Client: My target is the NAD binding domain of a 6-phosphogluconate dehydrogenase family protein from Mycobacteriales: MCVLGLGLIGGSIMRATAAAGREVFGYNRSVEGAHGARTEGFDASTDLSATLNRAADIEALIVLAVPMPALPNMLAHIRESAPTVR

The starting design is a 93-residue minibinder: SSPSLAIIIIVPEEEEEEAVRLLEANPDLVVERTDDGNIVVRFRGSDRIVIHVLKVTPRNRRTVVRRIAQLARLSPRQEREFERLMREVLAEQ

Computed backbone of the complex, before any changes:
């Protein structure tokens, strides 16, 4: 599972997925959010393109838990990563 | 062809109308409402990516959690544990 946005909902999904024994990695725009998850032992990054390429390579489910204003930009990046999904 | 990327957008109930407006205003997207009242989104001219919009309400939390677990293809044991952990998180909204 790949979680984009590590706020309240996204962070909880990541923790619950890891505790259930499924591989999970995440993305957060802010360094503070990604660092916080990493200090708890989770695999979190601020590199959106690398995160999306990893998700495509392993065919991971992507979960967007981002604020609505961020939604258009996130979908544009996902679209750019679609050719690498092949 | 195999859909290589499944995506879920988590949308709080109070933000659903704004989310749908943003999605419908995007010329690169096709927004569909299924007979079940669910919302599915695709990029125009492509079937490789399927986007599921999951509205979170006080009354559908268990359904949302189960849908996430199914799309993530959790084992039956993993799904039970995931649902248990998530029940408390979503119940506190």
């Amino acid at each position: 599972m790949c979680v984009l946005g590590l706020g309240l909902i996204g962070g909880s999904i990541m923790r619950a997925t890891a505790a259930a024994g499924r591989e999970v990695f995440g993305y957060n725009r802010s360094v503070e959010g990604a660092h916080g998850a990493r200090t708890e032992g989770f695999d979190a990054s601020t590199d959106l393109s690398a995160t999306l390429n990893r998700a495509a390579d392993i065919e991971a489910l992507i979960v967007l838990a981002v604020p609505m204003p961020a939604l258009p930009n996130m979908l544009a990046h996902i679209r750019e990563s679609a050719p690498t999904v092949r | 062809s195999s859909p290589s990327l499944a995506i879920i957008i988590i949308v709080p109930e109070e933000e659903e109308e704004e989310a749908v407006r943003l999605l419908e205003a995007n010329p690169d997207l096709v927004v569909e409402r299924t007979d079940d009242g669910n919302i599915v989104v695709r990029f125009r001219g492509s079937d490789r990516i399927v986007i599921h919009v999951l509205k979170v309400t006080p009354r559908n939390r268990r359904t949302v959690v189960r849908r996430i677990a199914q799309l993530a293809r959790l084992s039956p044991r993993q799904e039970r544990e995931f649902e248990r952990l998530m029940r408390e998180v979503l119940a506190e909204q």

How does it sit?

Consultant: Its first strand pairs with the target's strand through backbone hydrogen bonds at I62 and L64. Its first helix covers target M68, its third lies against the target helix spanning S12 to A20, and a loop hydrogen-bonds to target R22. The structures and binding changes here all come from a prediction model's assessment of each variant, and none is measured.

Client: The first round mutates the binder with R48→Q and Q78→R. Loop residue R48 sits near target R86, while Q78, in the third helix, touches target A20 and hydrogen-bonds to G21 and R22. Which way does binding move?

Consultant: Sharply downward, in the prediction. Q48 only grazes target V85, and R78 puts a positive charge beside target R22, replacing a hydrogen bond. Repulsion plausibly contributes, though neither mutation is isolated.

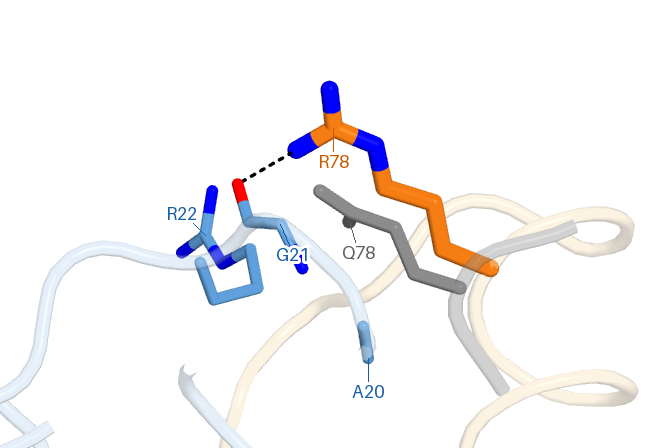
Q78→R near target A20, G21 and R22, with the old side chain gray, the new orange and the target blue. Throughout, dashed lines are the polar contacts of just the one model drawn; the discussion ignores those that don't recur across predictions.

Client: Would L5→V with E81→S hurt? L5, on the first strand, touches target I62, and E81, in the third helix, touches target A20.

Consultant: Yes, it's predicted to hurt. Both contacts survive, but binder Q78 loses its hydrogen bonds to target G21 and R22, perhaps through a shift in fit.

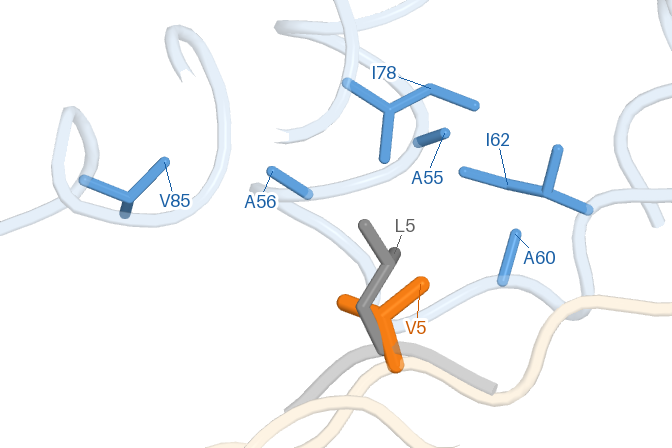
L5→V near target I62, I78 and V85.

Client: Is I7→V favourable? That first-strand residue rests against target I62 and I78.

Consultant: Yes, the model favours it, and it becomes the working design. V7 keeps both contacts and adds target L64, while binder I9 reaches target L75. Valine suits strands, and being smaller may let this one settle closer.

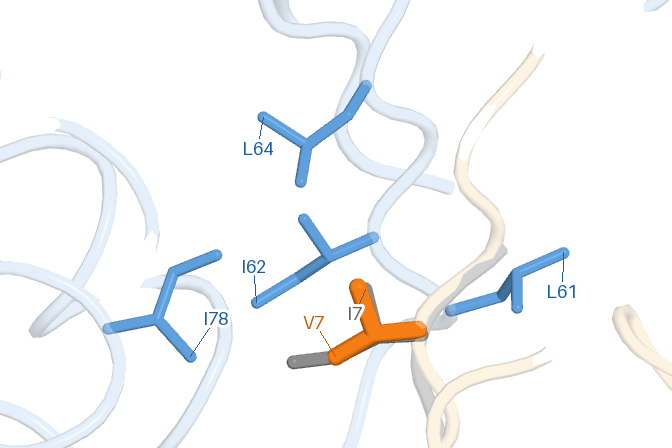
I7→V among target I62, L64 and I78.

Client: Is E81→A, at the contact with target A20, bad news?

Consultant: Neither good nor bad, as modelled. Alanine still touches A20, so the glutamate's charge seems dispensable.

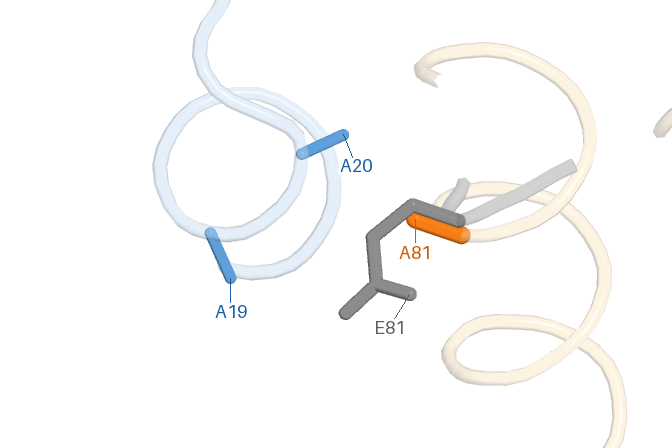
E81→A beside target A19 and A20.

Client: What direction do E18→D and E81→D take? E18, in the first helix, touches target M68, and E81 again meets target A20.

Consultant: No clear change is predicted, so the working design stands. Both shorter acids keep their contacts, suggesting that length matters little here.

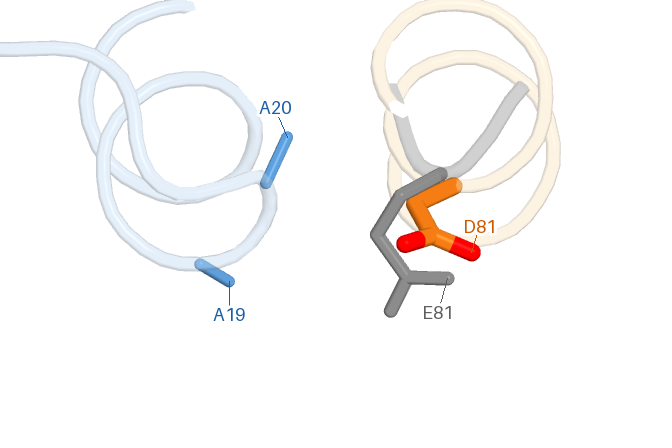
E81→D beside target A19 and A20.

Client: Would E18→T, L29→W and L71→W do harm? E18 meets target M68, second-strand L29 grazes target L75, and second-helix L71 touches target L61.

Consultant: Yes, a large loss is predicted. W29 now lies against L75 and the other two contacts remain, but binder V7 loses target L64 and Q78 its bond to target R22. The bulky tryptophans may disturb the seating.

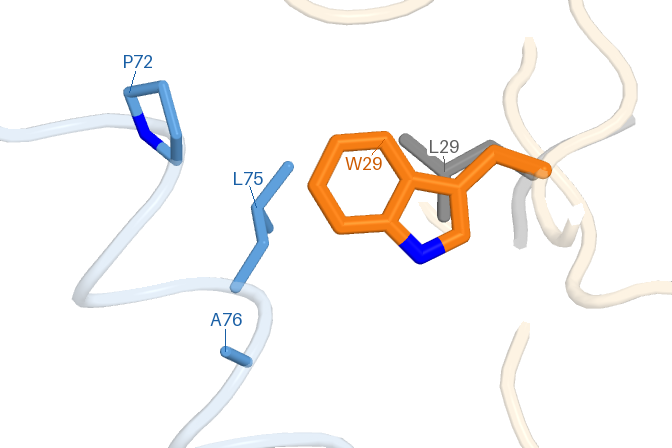
L29→W near target P72, L75 and A76.

Client: Are I10→F and I51→N favourable? Binder I10 touches target V63 and pairs with L64, while fourth-strand I51 just brushes target L75.

Consultant: No, they're predicted to be strongly unfavourable, and the model cannot place the binder reliably. The ring might crowd the paired strands, or asparagine might weaken the binder's core.

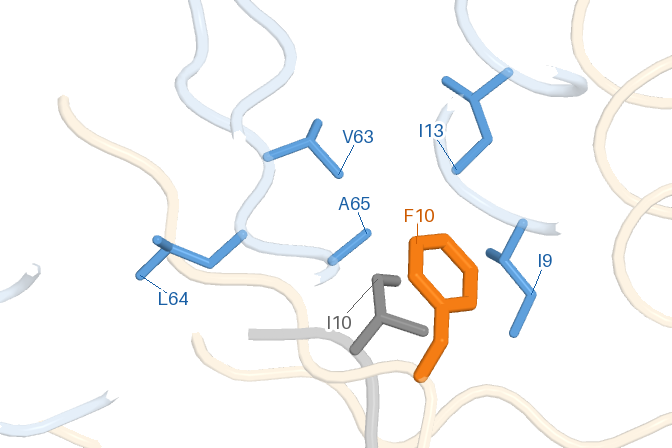
I10→F overlaid on the working design's pose, near target I9, I13 and V63.

Client: Are I8→N, F43→M and I68→M bad news? I8 touches target L61 and pairs with I62 and L64. Third-strand F43 covers target L75 and R79, and second-helix I68 grazes target M1, I13 and L61.

Consultant: Very bad news in the prediction, again without a trustworthy pose. Polar asparagine is a poor match for a greasy strand interface, but any of the three could contribute.

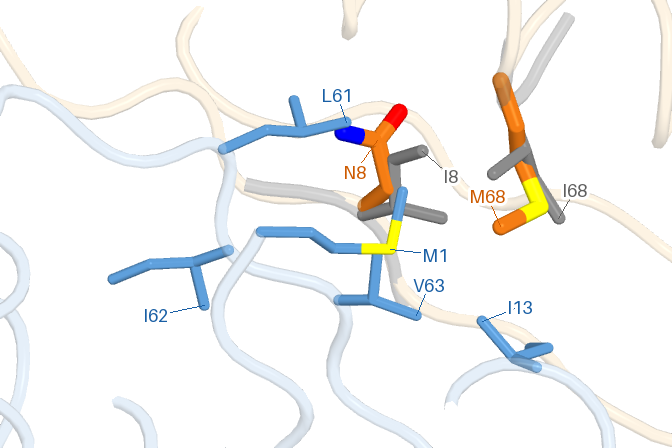
I8→N and I68→M near target M1, I13 and L61.

Client: Where do F43→P and L74→F send binding? F43 lies on target L75 and R79, and loop residue L74 on target R22.

Consultant: Predicted binding deteriorates. F74 adds target M1 and T17, but P43 makes no lasting contact. Proline removes both the ring and a backbone hydrogen-bond donor, which could outweigh anything F74 offers.

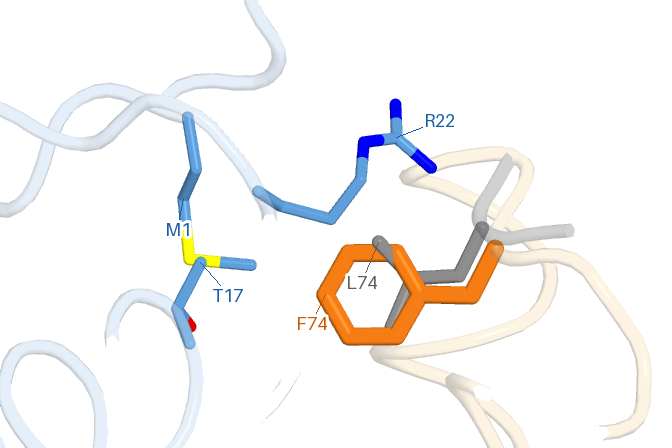
L74→F near target M1, T17 and R22.

Client: Would L5→I, I8→F and M86→Y hurt? L5 touches target E59 and I62, I8 touches target L61, and third-helix M86 spans target S12, I13 and A16.

Consultant: Yes, they're expected to hurt badly. F8 preserves the strand pairing, but I5 trades its partners for target V85, and Y86 keeps only I13. Flexible methionine may follow that helix better than a rigid ring.

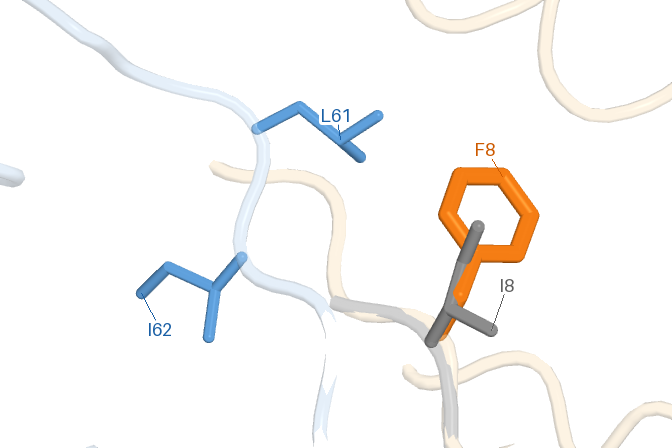
I8→F beside target L61 and I62.

Client: Is E18→R, against target M68, favourable?

Consultant: It's computed to be neutral and isn't kept. The contact survives charge reversal, so it probably depends on the side chain's carbon atoms.

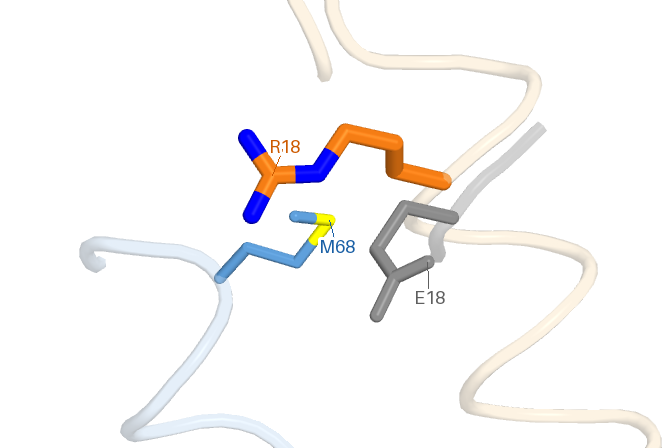
E18→R beside target M68.

Client: Are F43→E and A72→V bad news? F43 covers target L75 and R79. A72, in the second helix, touches target L61 and hydrogen-bonds to R22 through its backbone.

Consultant: Yes, the model predicts a steep drop. V72 keeps that bond and meets target M1, but E43 only skims target R86, and binder V7 and I49 lose target I78 and A82. Removing the ring may loosen this hydrophobic patch.

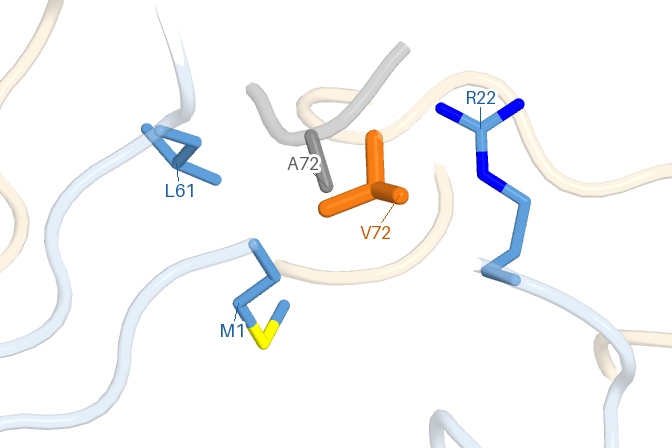
A72→V near target M1, R22 and L61.

Client: Which direction for F82→W? This third-helix ring sits on target I13, A16 and T17.

Consultant: Downward, as modelled. W82 gains target A20 and a hydrogen bond to T17, but loses I13, and binder Q78 loses its bond to target R22. The larger ring apparently fits less well, despite its new bond.

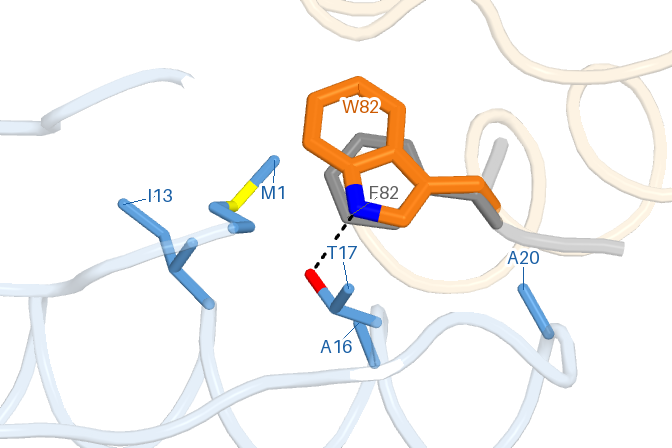
F82→W among target I13, A16, T17 and A20.

Client: Would A6→I and I9→Q hurt? On the first strand, A6 pairs with target I62, and binder I9 touches target L64, L71 and L75.

Consultant: Yes, weaker binding is predicted. I6 adds target L61, but Q9 loses L75, and binder I10 loses its backbone bond to L64. A polar amide among leucines is the likelier cause.

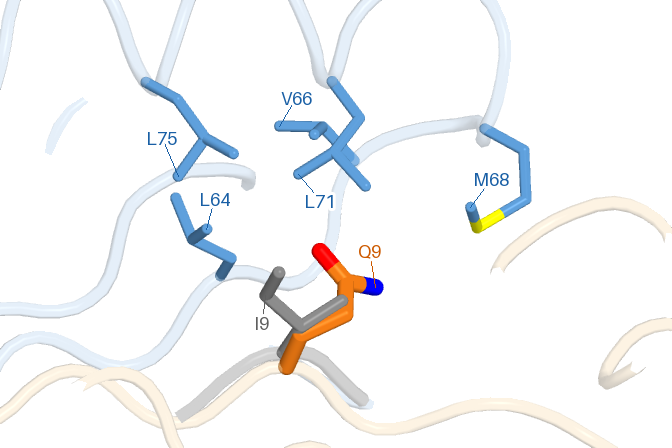
I9→Q among target L64, L71 and L75.

Client: Are A6→R and Q70→E favourable? A6 makes that backbone bond with target I62, and second-helix Q70 has no consistent target contact.

Consultant: Yes, they're predicted to be favourable, and both join the working design. R6 keeps the bond and E70 stays off the target. The first helix gains target L71 and P72, but the mutated residues' own contacts don't explain the improvement.

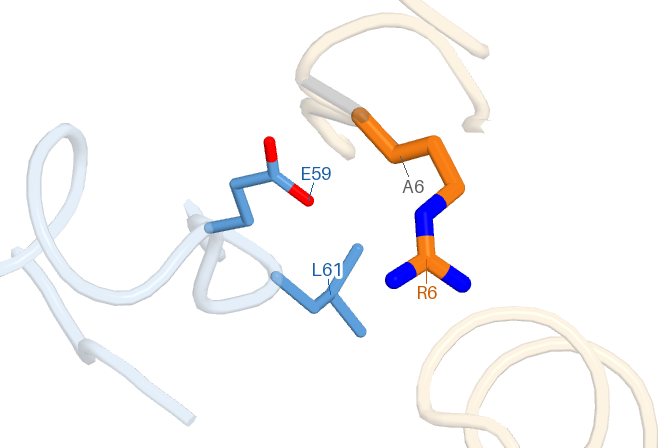
A6→R near target E59 and L61.

Client: Are V11→L, F43→Y and A72→S bad news? First-strand V11 touches target M68, F43 covers target L75 and R79, and A72's backbone bonds to target R22.

Consultant: Yes, bad news by the model's estimate. Y43 keeps its contacts and adds a hydrogen bond to L75's backbone, but L11 loses M68 and S72 loses the R22 bond. Those losses may outweigh the addition.

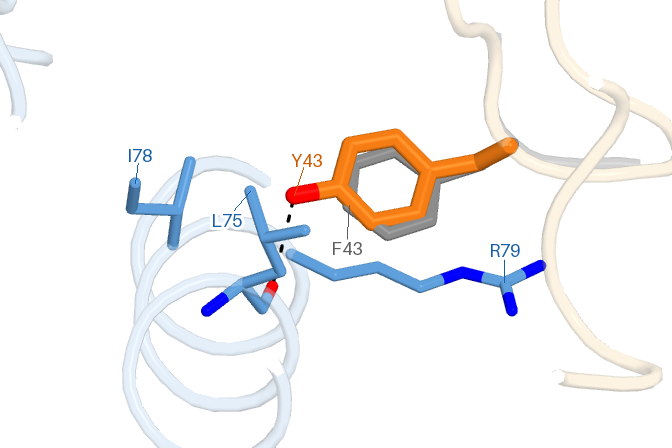
F43→Y near target L75, I78 and R79.

Client: What direction do I8→V, R48→A and E81→A take? I8 touches target L61, R48 now hydrogen-bonds to target V85's backbone, and E81 touches target A20.

Consultant: Predicted binding holds about level, and they aren't kept. V8 and A81 preserve their contacts, while A48 gives up the bond, which therefore seems nonessential.

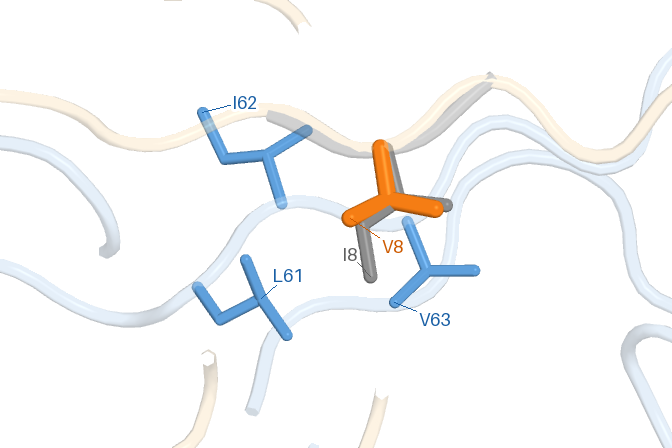
I8→V beside target L61, I62 and V63.

Client: Would L74→F, L85→A and V89→H hurt? L74 touches target R22. In the third helix, L85 touches target A16 and A19, and V89 grazes target S12.

Consultant: No, they should actually help, according to the model, and all three are kept. F74 adds target T17, A85 retains A16, and H89 lies against S12 and R15. The rings may cover more of the target while alanine makes room, though none can be credited alone. F74's reappearance does suggest proline caused its earlier setback.

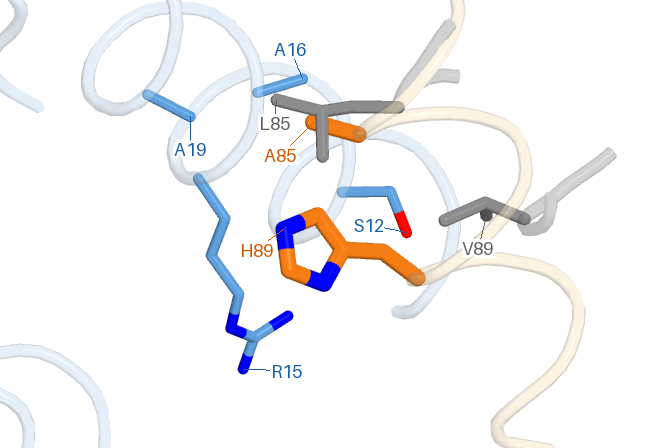
L85→A and V89→H along target S12, R15, A16 and A19.

Client: Which design is best overall?

Consultant: This one, predicted to bind far better than the start, with a confidently modelled interface: SSPSLRVIIIVPEEEEEEAVRLLEANPDLVVERTDDGNIVVRFRGSDRIVIHVLKVTPRNRRTVVRRIAELARFSPRQEREFERAMREHLAEQ

It carries A6→R, I7→V, Q70→E, L74→F, L85→A and V89→H.

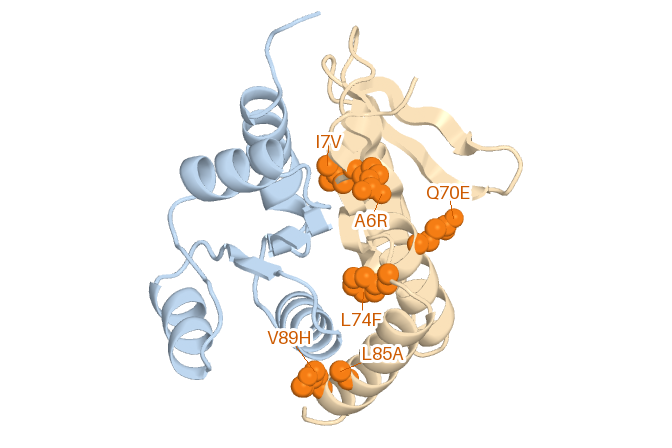
The final complex, with the target pale blue, the binder pale orange and the changed side chains as orange spheres.

Client: So what does this target want?

Consultant: The predictions favour a hydrophobic strand paired with target I62 and L64, with valine at binder position 7, isoleucine or valine at 8, and isoleucine at 9 and 10. Binder F43 covers target L75 and R79, beside D28's salt bridge to R79, and binder A19 and L22 cover target M68.

Against the target's S12-to-A20 helix, they favour binder F82 and M86, with F74, A85 and H89 as a set. Target R22 takes hydrogen bonds from binder Q78 and the backbone at 72 and 73. Binder positions 18 and 81 tolerate varied side chains.

They disfavour tryptophan at binder position 82. With less certainty, since these came in combinations, they also argue against polar residues or large rings at 8 to 10, proline or glutamate at 43, and a positive charge at 78.